A helical minibinder against a YggU family protein

The starting design is a 71-residue minibinder that lays three helices against the strands and loops of its target, a YggU family protein from Blumeria. Every structure and binding outcome described here comes from computation, not experiment.

Target sequence: MFTTPYRKISAIKYIGNRILLQCQIKTGVAMVRSGIISVSDDQVKIGVIAQPRDSEANSEVCRVLSELFKCPMSDVEIVRGHKSRVKRLAIMQIGVKWGDNVEKITTEIRNKLEQAVNK

Starting design: MSEEEELQELLDSYVEFIRKNGIFDGKLTDDIIEKGAAEYAKANGFSEEEPETVLFAMYYLSEELEEKLNQ

Modelled complex:
């Protein structure tokens, strides 16, 4: 697990009409352990079944988020880190559902992620 | 120093570093950011694990990084 020395980094940021997630990906997990592993102040850890360097790892990450937020796969984009376990992801147009209050949107996204944490 | 000021200083230092050392060549890509993070950490005497800390921060600051480099 990464610990960052920069406390201002937030796992969730709302900017424009999109949510940005700061993620760390763990590959090669069993199916029962796939999904949201943990949510901390500065990152979301996501487990996927695909192996390291498997082309399907990125699709699986996007599918986890698409299913959690009930949005199309096309609304989920890897902005940075296509070949890295550290990724920055964007989910388009999700904030529209919760109005325009940034703090409320961020809190609702965090709550949804935390409720999805596998046992 | 506030945590926002620390991130801004890191961003400014990183931008200056990759420009001065010829790492940035006009297009910001994942590969350029990864190379820059590794070289930045080495130049500042960081351990082998610190390149990922720099990388994590630069991916977080990706939009600001792109703005500064494309101006």

The binder's first helix lies along the target loop from Y6 to I9. Its second helix offers D30 and D31 as salt-bridge partners for target R80 and K83. Its third crosses the strands, setting the rings of F56, Y59 and Y60 among target I9, Q22, R80 and V86. Each mutant is made from the running best, initially this design, and all mutations are in the binder.

F56I+A57G changes the third helix, where F56 rests against target T4, I9, Q22, Q43 and V86, and A57 grazes target Y6 and I9. Predicted binding deteriorates, and the mutant is dropped. I56 retains only the packing on target Q22 and V86, and its backbone no longer hydrogen-bonds to Q22. Isoleucine may lack the necessary reach, or glycine may loosen the helix.

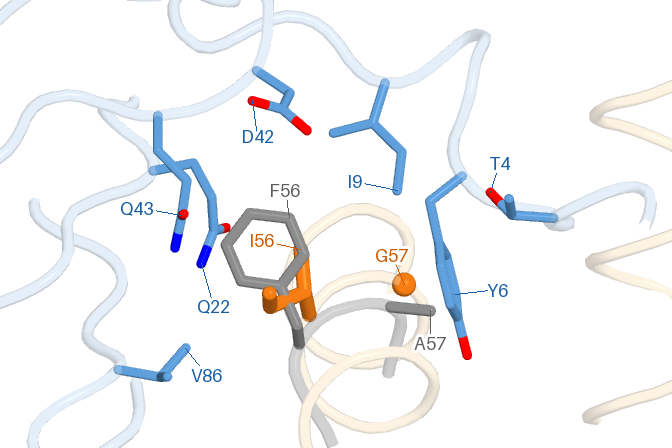
F56I+A57G near target I9, Q22, Q43 and V86, with old side chains gray, new ones orange and target residues blue. Dashes in these pictures mark polar contacts in a single prediction; the text follows the consensus of the predictions, so the two can differ.

F56H+Y59F replaces the same phenylalanine along with Y59, which lies against target R80, G81 and V86. Predicted affinity rises, and this mutant becomes the running best. H56 stays on target I9 and Q22 and adds a hydrogen bond to the backbone of target D42, while F59 preserves the tyrosine's packing. A polar ring may suit the partly polar surroundings of position 56, although neither mutation can be credited alone.

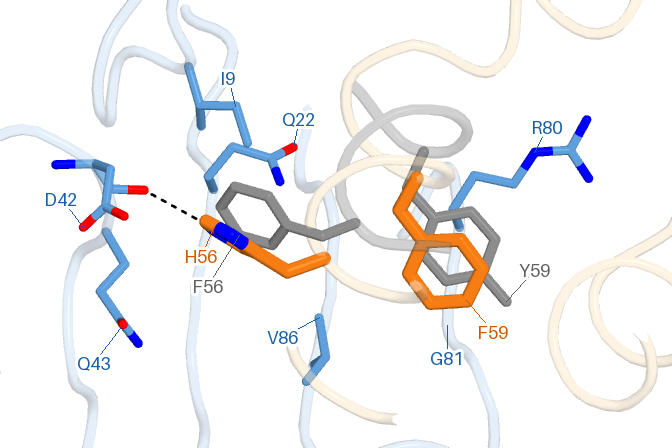
F56H+Y59F with target Q22, D42, R80 and V86.

In L55T+S62Q, the outgoing leucine brushes target S84 and V86, and the serine sits against target R80. The pair is predicted to make a poorer binder and is not kept. Q62 forms hydrogen bonds to target R80 and R88, but binder D30 loses one to target H82. The new bonds may not repay the cost of immobilizing a long side chain, and threonine is less at home in a helix than leucine.

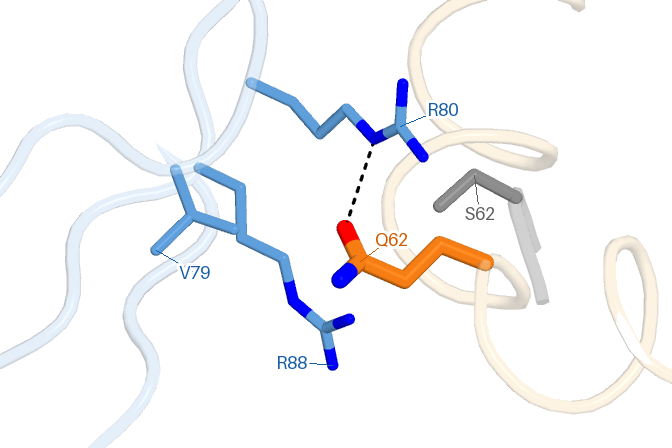
S62Q with target V79, R80 and R88.

E5Y+I33D alters E5, which has no lasting contact with the target, and I33, which leans on target R80. Computationally, the mutant binds comparably to the running best, which stands. Y5 only skims target P5. D33 forms a salt bridge with target R80 while binder D30 loses its own, so one acid appears simply to take over from another.

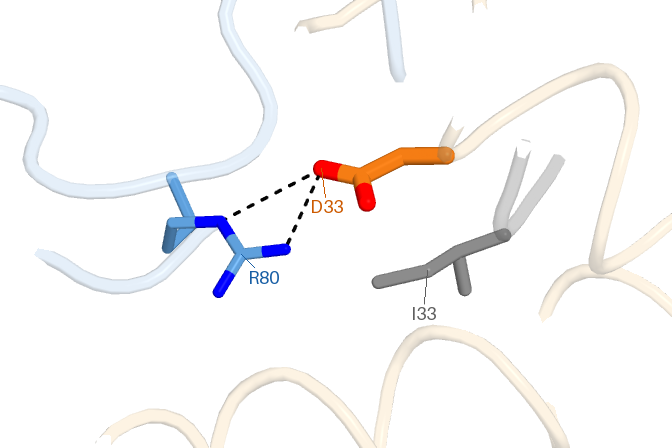
I33D beside target R80.

E3R+Y60L replaces a glutamate lying on target K8 and a tyrosine that covers target I9, S10 and Q22 and hydrogen-bonds to the K8 backbone. Modelled affinity roughly matches the running best, and neither mutation is adopted. R3 pairs with target D42, while L60 draws back to target Q22. The new salt bridge may offset the smaller packing surface.

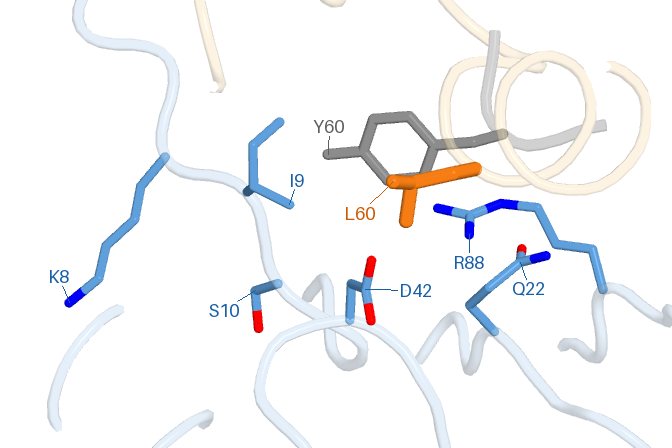
Y60L with target K8, I9, S10 and Q22.

E3V+H56Q changes that glutamate beside target K8 and the histidine that meets target I9, Q22 and D42. Predicted binding remains comparable, so the running best is unchanged. In a shifted pose, V3 still touches target K8, and Q56 lies against target I9, Q22 and V86 with a hydrogen bond to target Q43. Glutamine seems able to supply much the same blend of packing and polarity as histidine.

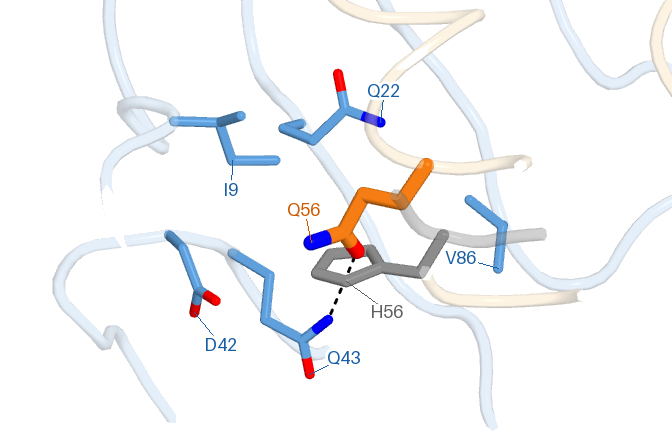
H56Q with target I9, Q22, D42, Q43 and V86.

L28E+I33E puts acids in place of two hydrophobic residues near target R80, which the loop residue L28 touches lightly and I33 more fully. Predicted affinity falls sharply, and the mutant is discarded. No reliable pose emerges, so there are no contacts to explain the loss. Since an acid was tolerated at position 33, suspicion leans toward the loss of L28 or the crowding of negative charges near binder D30.

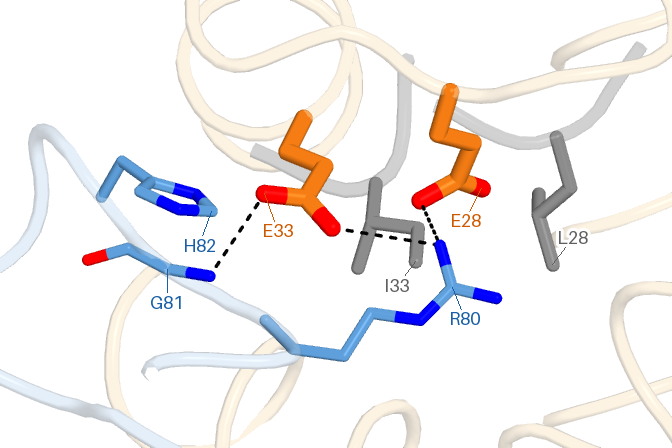
L28E+I33E with target R80, G81 and H82.

L28R+F59Y gives the loop position beside target R80 a positive charge and restores the hydroxyl to the ring on target R80, G81 and V86. The pair is predicted to leave a far poorer binder and is rejected. Again the complex cannot be placed with confidence. Y59 was accommodated in the starting design, so R28 is the likelier cause, perhaps through charge repulsion or because leucine supports the binder's loop.

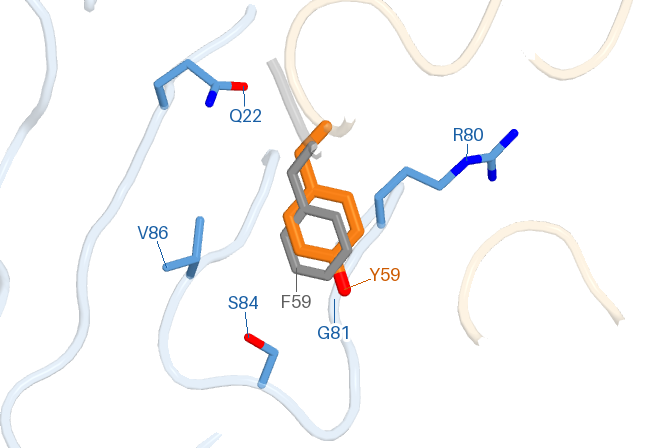
F59Y with target R80, G81, S84 and V86.

A57N+S62A changes an alanine at the edge of target I9 and the serine against target R80. Computationally, the mutant binds more favorably and becomes the running best. N57 hydrogen-bonds to the backbone of target R7, and A62 stays against R80. The pose shifts, bringing binder L10 onto target Y6 and binder F46 onto target P5, while H56 lets go of target I9 and D42. Asparagine may anchor the target loop and alanine may steady the helix, but their effects are not separated.

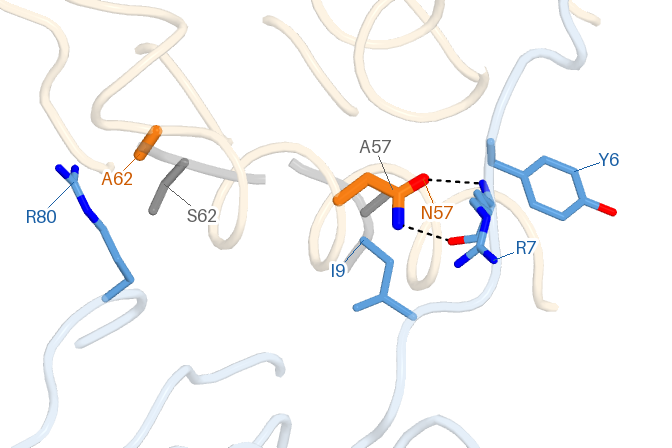
A57N+S62A with target Y6, R7, I9 and R80.

E52V removes a glutamate that hydrogen-bonds to target Q24, forms a salt bridge with target R85 and rests on target V86. Predicted affinity increases, and the mutation joins the running best. V52 makes only glancing contact with target Q24, Q43 and V86, so the contacts do not explain the gain. Possibly the glutamate cost more to strip of water than its polar bonds returned.

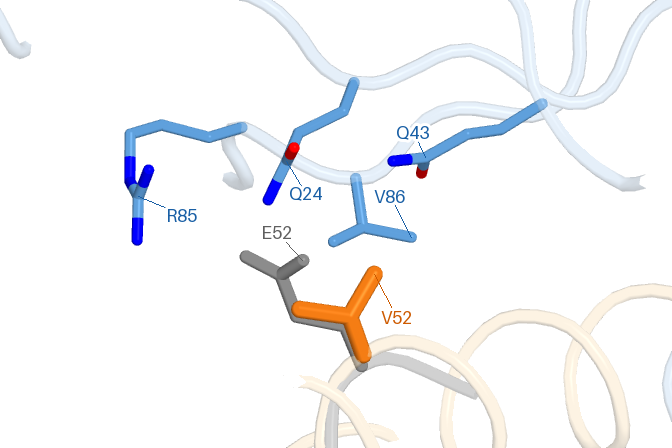
E52V with target Q24, Q43, R85 and V86.

F59L exchanges the ring lying on target R80, G81 and V86 for a branched aliphatic side chain. Modelled binding deteriorates, and F59 stays. L59 reaches the same residues, but binder D30 stops packing against target R80, and binder E3 moves from target R7 to I9 and S10. A flat ring probably fits this surface more closely than leucine can.

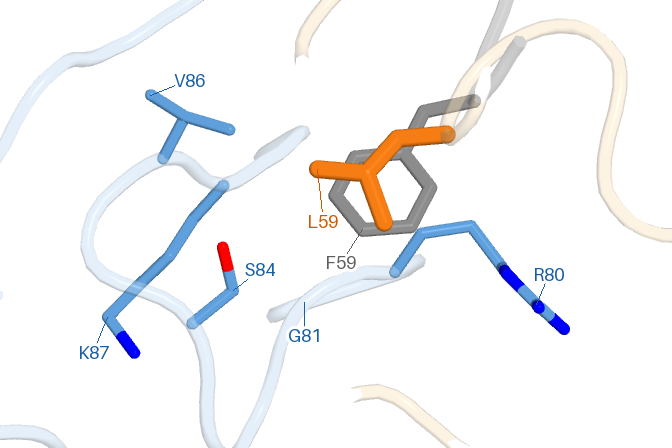
F59L with target R80, G81 and V86.

In E34H+E50V, the first glutamate skirts target G81, K83 and S84, and the second lies against target Y6. Predicted affinity falls, and the pair is set aside. H34 and V50 merely graze target S84 and R85, respectively, and binder E3 and E6 lose their salt bridges to target R7. A looser hold on the target's Y6 and R7 is a plausible cause.

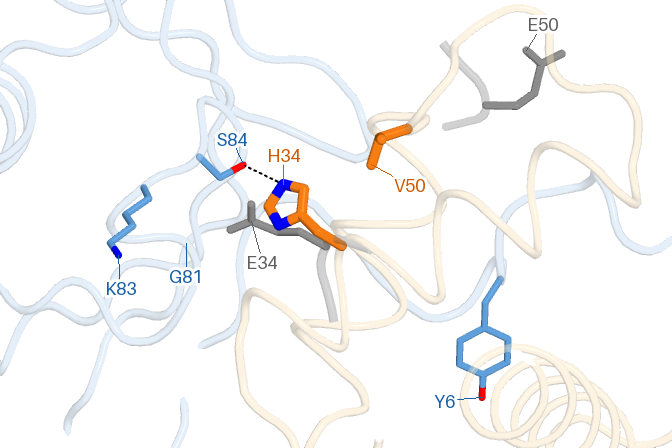
E34H+E50V with target Y6, G81, K83 and S84.

F59E puts an acid where the ring meets target R80, G81 and V86. It is predicted to make a much poorer binder and is not carried forward. E59 forms a salt bridge with target R80 and still touches V86, but it no longer packs against R80 or G81, and the contacts of binder D30 rearrange. Charge pairing appears to be a poor substitute for a broad nonpolar face here.

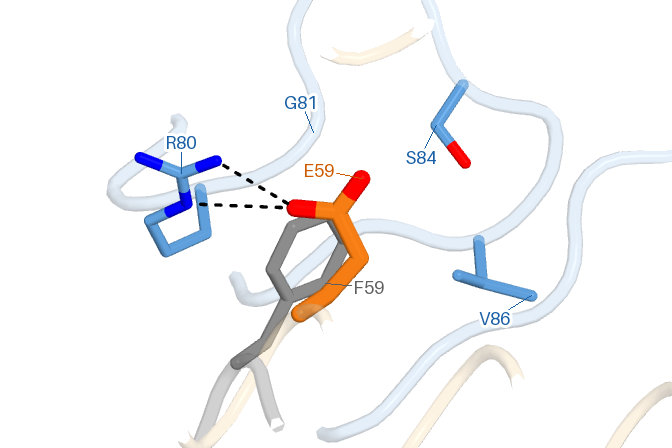
F59E with target R80, G81, S84 and V86.

E63D shortens an acid that forms a salt bridge with target R80. Computationally, the mutant binds about as well as the running best, which keeps E63. D63 makes the same bridge, suggesting that the exact length of this acid matters little.

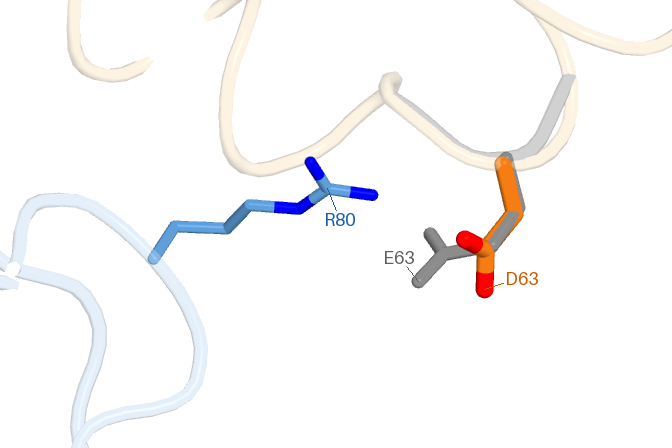
E63D beside target R80.

L28D+F59Y replaces the leucine that brushes target R80 and the phenylalanine on target R80, G81 and V86. Expected affinity decreases, and the running best stands. D28 finds no stable partner, and binder D30 loses its packing on R80, although Y59 extends its contacts to target S84 and R88. Loss of the loop leucine is again a reasonable suspect, but the tyrosine may share the cost.

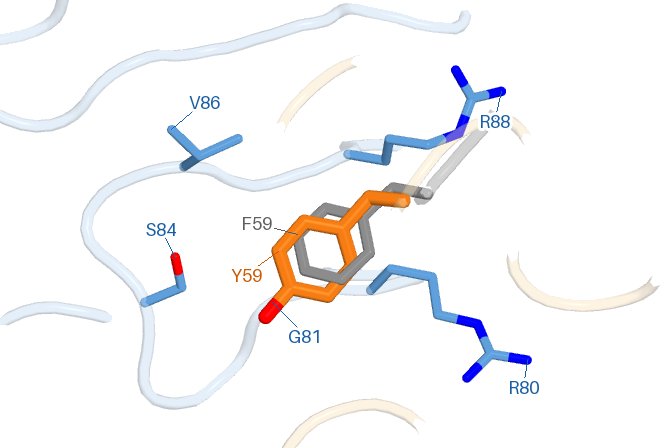
F59Y with target R80, G81, S84, V86 and R88.

V54Y enlarges a valine that only just reaches target P5 and Y6. Predicted binding deteriorates greatly, and valine is retained. Y54 packs against both target residues, so the contacts alone do not account for the result. The bulky ring may strain the binder's helical bundle or its fit against the target loop.

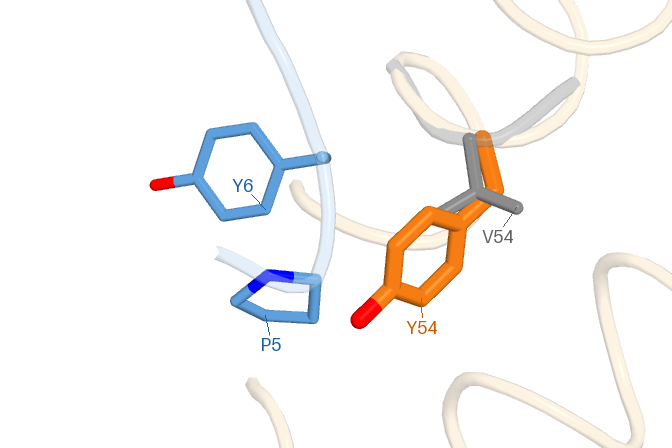
V54Y with target P5 and Y6.

The best design overall carries E52V+F56H+A57N+Y59F+S62A. It is predicted to bind far better than the starting design, and its interface is modelled with confidence.

Final design: MSEEEELQELLDSYVEFIRKNGIFDGKLTDDIIEKGAAEYAKANGFSEEEPVTVLHNMFYLAEELEEKLNQ

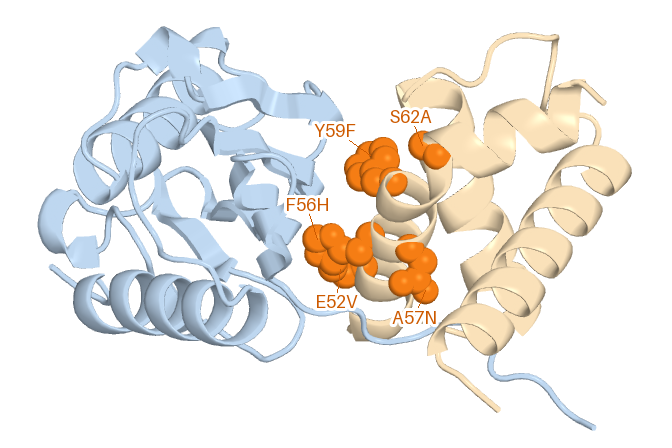
The whole final complex, with the target pale blue, the binder pale orange and the side chains that differ from the start shown as orange spheres.

Against this target, the predictions favor a binder whose third helix combines packing with well-placed polar groups. Position 59 does best with phenylalanine across target R80, G81 and V86. Position 56 suits histidine, and apparently glutamine, either of which can lie on target Q22 and hydrogen-bond near Q43. Asparagine at 57, reaching the backbone of target R7, is favored together with alanine at 62, and valine is preferred to glutamate at 52. Y60 covers target I9 and R88, though leucine was tolerated there in a double mutant.

Around this core, the favored design meets target P5 and Y6 with nonpolar side chains such as L10 and F46. It also supplies acids for the target's basic residues: E3 and E6 for R7, D31 for K83, and D30 and either acid at 63 for R80. The predictions argue against leucine and especially glutamate at 59, and against a bulky ring at 54. With less certainty, because the mutations came in pairs, they also disfavor a charge in place of L28, as well as F56I+A57G, L55T+S62Q and E34H+E50V. An added salt bridge or hydrogen bond does not by itself promise better predicted binding, particularly when it displaces good packing.